Student: A glutamate on a helix of the target, a DUF2188 domain-containing protein from Pseudomonas, pairs with an arginine of this nanobody. What happens as the nanobody changes?

The target is: MNTYRIERTSTGWAMFRARNTRPTIEAFTKEELITMAAELLAGKNASIRIKNTNGTFQELRLQTWREESPDREGQIQETRR

The starting binder is: QVQLVESGGGLVQAGDSLRLSCAASGRTSGRIVMGWFRQALGKEREFVAVIVLSSGSTYYTDSVKGRFTISRDNAKNTVYLQMNSLKPEDTAVYYCARFDLEKGGGSSYYTTNEYWGQGTQVTVSS

Folding the sequences together gives this model.
Amino acid sequence: MNTYRIERTSTGWAMFRARNTRPTIEAFTKEELITMAAELLAGKNASIRIKNTNGTFQELRLQTWREESPDREGQIQETRR
Amino acid sequence: QVQLVESGGGLVQAGDSLRLSCAASGRTSGRIVMGWFRQALGKEREFVAVIVLSSGSTYYTDSVKGRFTISRDNAKNTVYLQMNSLKPEDTAVYYCARFDLEKGGGSSYYTTNEYWGQGTQVTVSS
Repeated sequence: MNTYRIERTSTGWAMFRARNTRPTIEAFTKEELITMAAELLAGKNASIRIKNTNGTFQELRLQTWREESPDREGQIQETRR
Repeated sequence: QVQLVESGGGLVQAGDSLRLSCAASGRTSGRIVMGWFRQALGKEREFVAVIVLSSGSTYYTDSVKGRFTISRDNAKNTVYLQMNSLKPEDTAVYYCARFDLEKGGGSSYYTTNEYWGQGTQVTVSS
């Protein structure tokens, strides 16, 4: 549904909504940015394309999201604290 | 100070399974994202999987989706990566990482702490 891209910038790394030229989030490293994106988009249906420095791509996709009901990983009963 | 200790790597054959562990010492409250990154020889480090501890949300790179599962045991402060159906292209040094984040204005975040393990080698032969 929502699509994003992560790219290197002159000062670090940034995430953009698909067509936007203004970043949604910025970070100094790719890894920082990915973790910020994960926190921002937690629980949402989203797709992220990461452009590596050598021009190759890495794709990240959330599964079709069922609200609060992770039936495979991170069972909510154990984290209900 | 938080320390991350990885274990579980090794040499296996294609089709085998391995389970990586990353034991964290220290506090576990706040906005924490933990997970795994890997670096193959001659390549830049790439994302594998992360878990957002507050929500339990997980993200995977497409090339491991359906084969790898990230999980956490909160009682043990440990994050796991179950790697099934391993392929030679999974060969890399696997790093555990933990990022402590704070929310800024709007959609902004900033990292307050960043911790990395020393890495564990996974080698998958055909």

Tutor: That is target Glu39, facing binder Arg31; numbering runs sequentially along each chain, not by an antibody scheme. Every structure and change in binding here is computed, not measured. Each mutant of the binder is compared with the template, the best design so far.

Student: How does Tyr109Leu fare against the starting template?

Tutor: About equally, by prediction. In CDR3, leucine lies against target Met36, Glu39 and Leu40 just as tyrosine does, so the ring seems dispensable, although a few CDR2 contacts disappear.

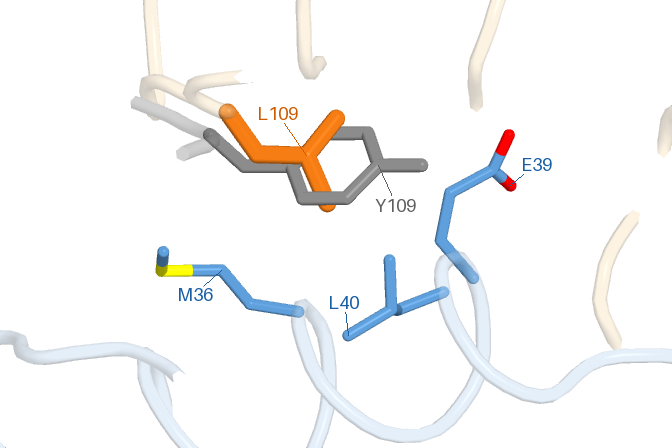
Tyr109Leu beside target Met36, Glu39 and Leu40, with the old side chain gray, the new one orange and target residues blue. Each close-up shows one of several predicted models, with close polar atoms joined by dashes; the description keeps to bonds found in a majority of the models.

Student: Would Tyr59Met hurt binding?

Tutor: No, it should help, actually. This CDR2 tyrosine hydrogen-bonds to the target backbone at Ala38, Leu41 and Ala42, and touches Ala38 and Leu62. Methionine gives up those bonds but adds Ile34 and Leu60. A flexible, nonpolar chain probably fits this greasy patch between helix and strand better, even though binder Glu44 and Arg45 lose some contacts. This becomes the template.

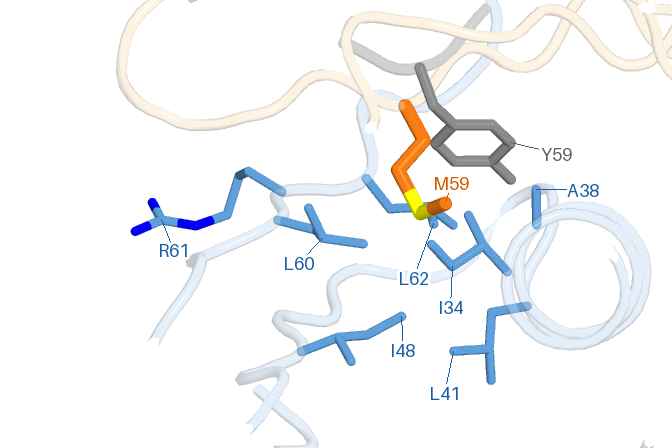
Tyr59Met among target Ile34, Ala38, Leu60 and Leu62.

Student: I only want mutants that improve binding. Does Ser55Ile/Gly56Ser/Met59Asn/Phe99Leu qualify?

Tutor: It doesn't; predicted binding falls sharply. The binder has no reliable placement, so its new contacts are unknown. Polar asparagine may suit Met59's hydrophobic patch poorly, but any of the mutations could contribute.

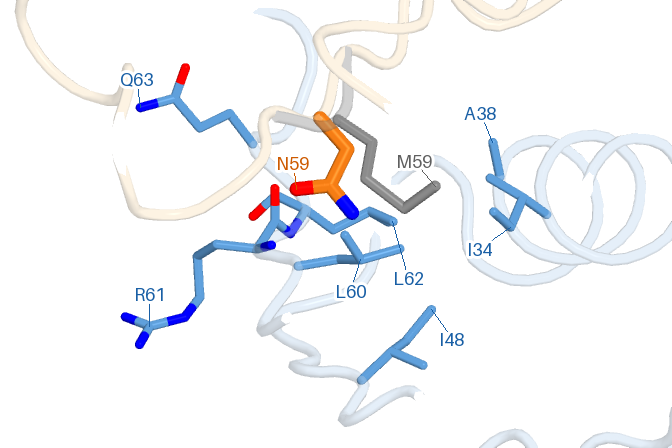
Met59Asn laid onto the earlier design's pose, near target Ile34, Ala38, Leu60 and Leu62.

Student: After Val33Ala, does the binder hold on more or less tightly?

Tutor: Less tightly, the prediction says. Both side chains touch target Thr35 from CDR1, but with alanine, binder Leu101 loses target Met36. Valine's extra bulk may support the neighboring packing.

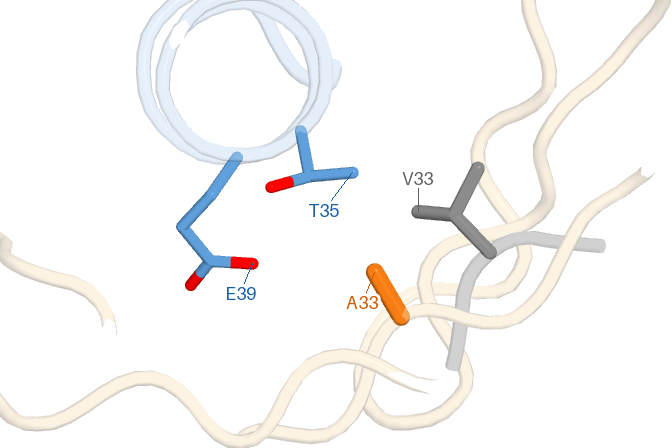
Val33Ala near target Thr35 and Glu39.

Student: Could Leu101Lys boost binding?

Tutor: No, it is expected to reduce it. This CDR3 leucine rests on target Met36 and Glu39. Lysine keeps Glu39 and hydrogen-bonds to Thr35, but loses Met36 and forms no salt bridge. Nonpolar contact seems worth more here, despite the nearby acids.

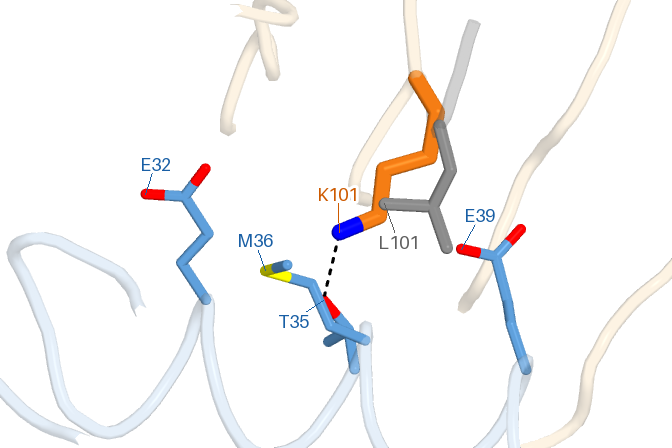
Leu101Lys beside target Glu32, Thr35, Met36 and Glu39.

Student: Would Gly56Ala bind more weakly than the template, or more strongly?

Tutor: Probably neither; the predictions are roughly equal. Neither residue makes lasting contact with the target from this CDR2 position.

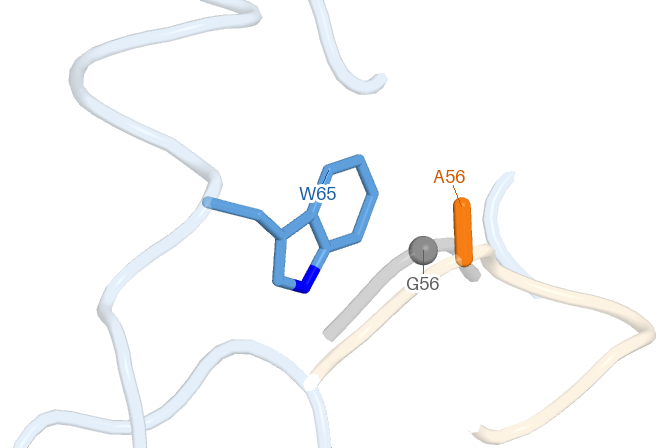
Gly56Ala near target Trp65.

Student: How does Val52Leu/Gly56Tyr/Ser57Pro/Phe99Arg compare?

Tutor: It is predicted to fare worse. In CDR2, Leu52 keeps target Ala38 and Glu39, Pro57 keeps Ala42, and Tyr56 grazes Trp65. In CDR3, Phe99 covers target Glu31, Glu32 and Thr35; arginine loses Glu31 and gains a hydrogen bond to Thr35, but no salt bridge. Binder Met59 also leaves target Ile34. Lost packing may be the cost, though no single mutation can be blamed.

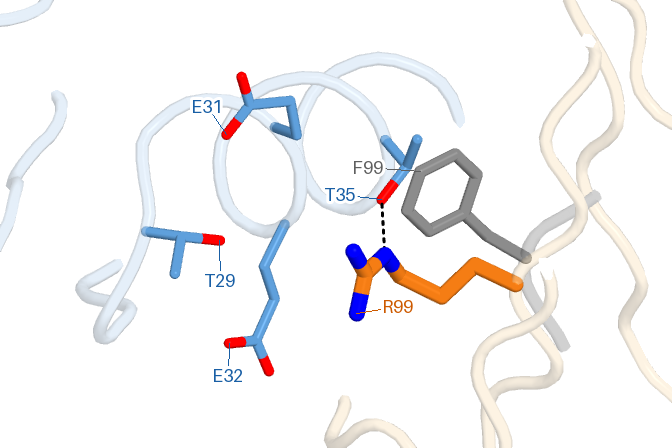
Phe99Arg beside target Glu31, Glu32 and Thr35.

Student: Would Thr58Tyr hurt?

Tutor: No, the model suggests no real effect. This CDR2 residue bonds backbone to backbone with target Gln63, which either side chain allows. Tyrosine also leans on Gln63 and the pose shifts, without evident benefit.

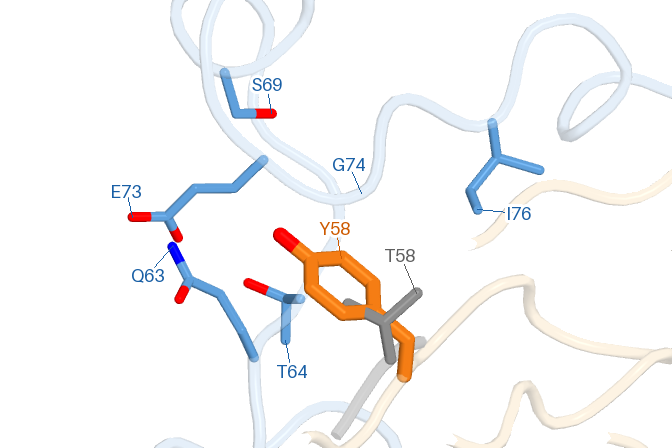
Thr58Tyr near target Gln63 and Thr64.

Student: Does Arg31Lys count as an improvement?

Tutor: It doesn't; computed binding is flat. Lysine preserves both the packing and the salt bridge with target Glu39, so either positive side chain seems to serve in CDR1.

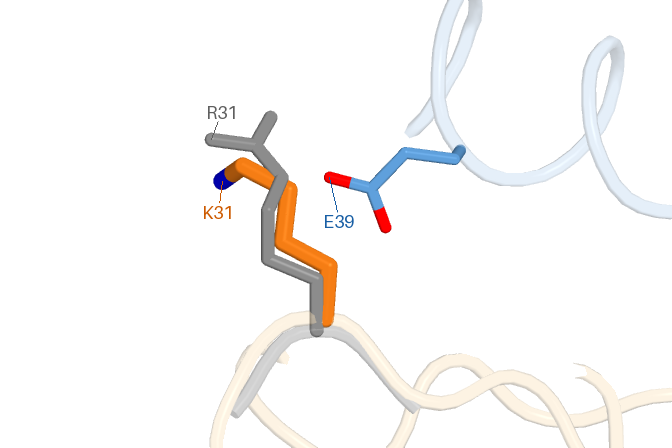
Arg31Lys beside target Glu39, with the old binder laid onto the new pose.

Student: After Gly30Ser/Thr58Ile/Thr111His/Thr112Asn, is binding tighter or looser?

Tutor: Tighter, by prediction. Ser30, like the glycine, stays clear of the target. Ile58 keeps the backbone bond to target Gln63 and adds packing there. His111 brushes target Phe28 and Glu32, where threonine had no stable contact in the template. Thr112 touches and hydrogen-bonds to Glu32; asparagine bonds to it through both side chain and backbone. Binder Glu44 and Arg45 also regain contacts with target Asn52, Thr53 and Lys30. The credit belongs to the set, which becomes the template.

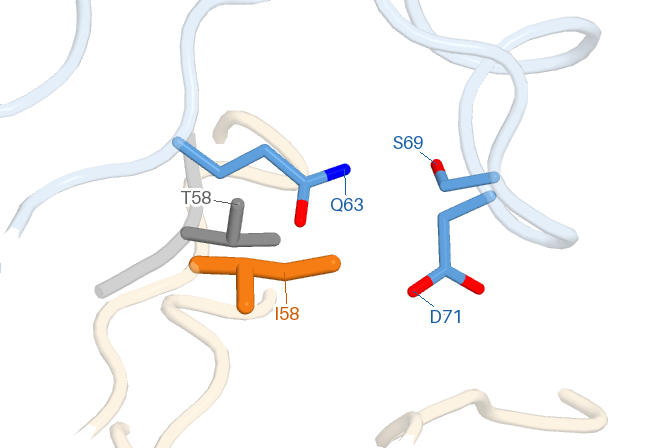
Thr58Ile near target Gln63, Ser69 and Asp71.

Student: Could Phe99Leu alone strengthen binding?

Tutor: No, predicted binding stays level. Leucine keeps target Glu32 and Thr35 and exchanges Glu31 for Met36. A sizeable nonpolar side chain appears sufficient, which hints that the earlier collapse involving this mutation had other causes.

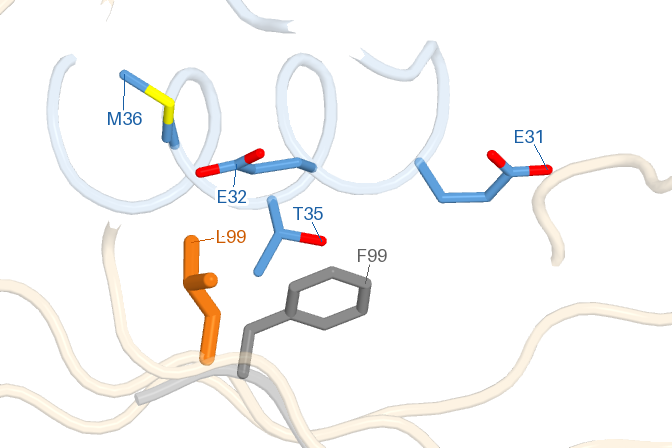
Phe99Leu among target Glu31, Glu32, Thr35 and Met36.

Student: Would Ser54Phe/Tyr109Ile/Tyr110Met/His111Lys be weaker or stronger?

Tutor: Roughly equal, as modelled. In this template, Tyr109 has moved to lie against target Glu26 and Phe28; isoleucine only skims Phe28. Met110 and Lys111 lose their predecessors' faint contacts, and position 54 reaches nothing either way. This stretch of CDR3 apparently contributes little.

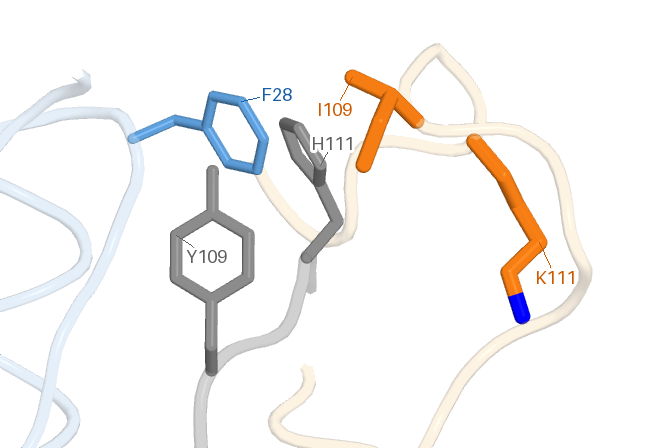
Tyr109Ile and His111Lys near target Phe28, with the old binder laid onto the new pose.

Student: How does Ile51Tyr/Gly56Ala/Gly106Arg/Tyr109Trp fare?

Tutor: About equally, the prediction says. Tyr51 newly grazes target Trp65, and Ala56 now touches and hydrogen-bonds to it. Arg106 packs against target Ile25 and pairs backbones with Glu26, where glycine hardly reached. Trp109 adds Ala27 to Glu26 and Phe28. The contacts don't explain why this broader interface brings no gain.

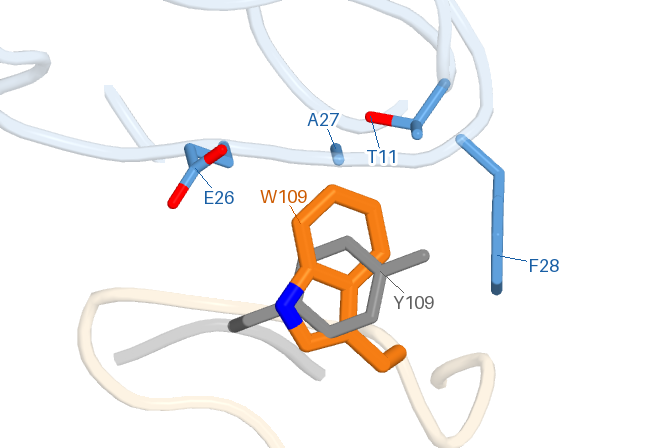
Tyr109Trp beside target Glu26, Ala27 and Phe28, with the old binder laid onto the new pose.

Student: Would Ser54Glu do harm?

Tutor: No, it is expected to change little. Neither side chain engages the target, so this CDR2 position can presumably carry a negative charge without meeting the target's acids.

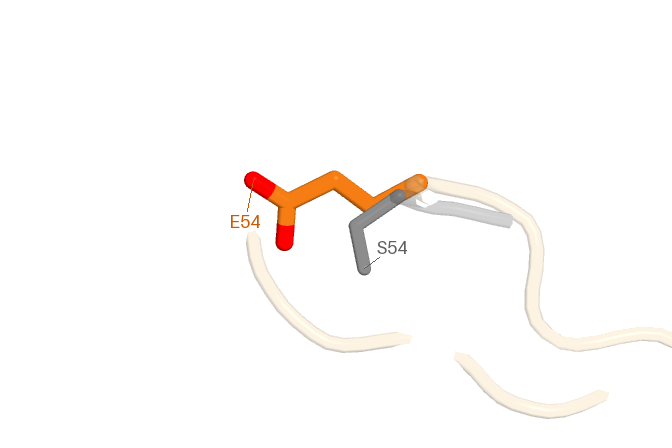
Ser54Glu, with no target residue close enough to be drawn.

Student: Does Val33Phe/Val52Asn/Gly106Lys/Tyr109Pro qualify as an improvement?

Tutor: It doesn't; predicted binding drops a long way. Phe33 spreads from target Thr35 onto Ala38 and Glu39, the residues Val52 had covered, while Asn52 loses contact and binder Ser57 leaves target Ala42. Lys106 and Pro109 only skim target Met36 and Phe28, respectively. The large ring may crowd CDR2 off the helix, or asparagine may be too polar; this mutant cannot separate the causes.

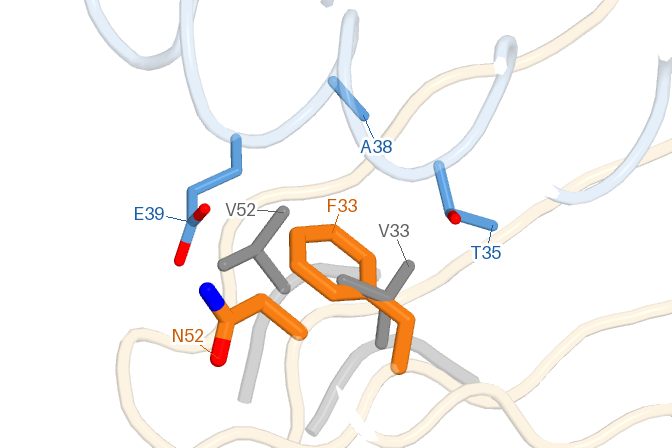
Val33Phe and Val52Asn beside target Thr35, Ala38 and Glu39.

Student: After Arg31Ala, does the binder hold more or less firmly?

Tutor: Less firmly, in the model. Alanine loses the salt bridge to target Glu39 and touches nothing instead. Since lysine is tolerated, a long, positively charged side chain is probably what matters.

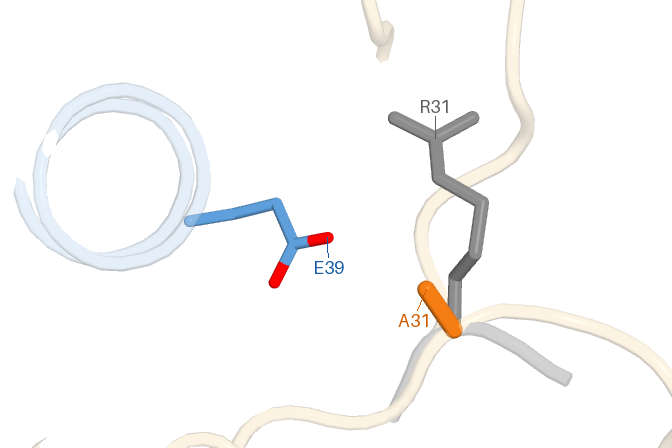
Arg31Ala near target Glu39.

Student: Which design is best overall?

Tutor: The one carrying Tyr59Met and Gly30Ser/Thr58Ile/Thr111His/Thr112Asn. It is predicted to bind far better than the start, with a confidently modelled interface.

Its sequence is: QVQLVESGGGLVQAGDSLRLSCAASGRTSSRIVMGWFRQALGKEREFVAVIVLSSGSIMYTDSVKGRFTISRDNAKNTVYLQMNSLKPEDTAVYYCARFDLEKGGGSSYYHNNEYWGQGTQVTVSS

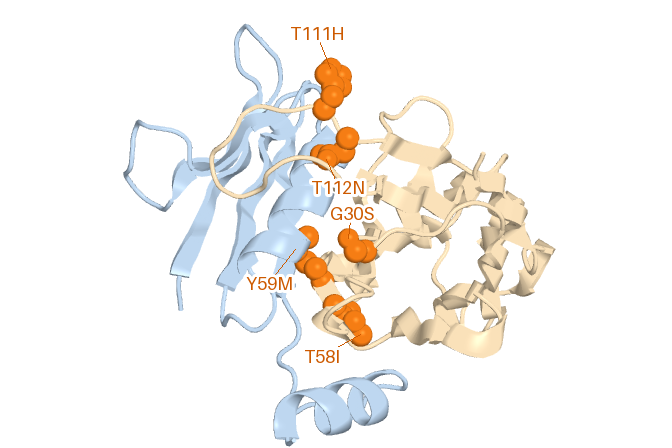
The final complex, with the target pale blue, the binder pale orange and side chains that differ from the start as orange spheres.

Student: So what does this target want from a binder?

Tutor: The predictions favor a positive charge at binder position 31 for target Glu39, and methionine at 59 for the patch around target Ala38, Leu60 and Leu62. Along the helix they favor nonpolar packing: valine at 33, leucine at 101, phenylalanine or leucine at 99 and, less certainly, valine at 52. Ile58 against target Gln63 and Asn112 against target Glu32 are supported only as part of a set.

The framework contributes too, though no mutant tests it. Binder Glu44, Arg45 and Asp62 form salt bridges with target Lys30, Glu31 and Arg61, and binder Phe47 covers target Ile34 and Leu60.

Binder positions 54, 56 and 109 look tolerant, and extra contacts at the edges need not pay. The predictions argue against shrinking 31 or 33 to alanine, and against trading nonpolar packing for positive charge just because the helix is acidic. Asparagine at 52 or 59 and phenylalanine at 33 also deserve caution, though each appears only alongside other mutations.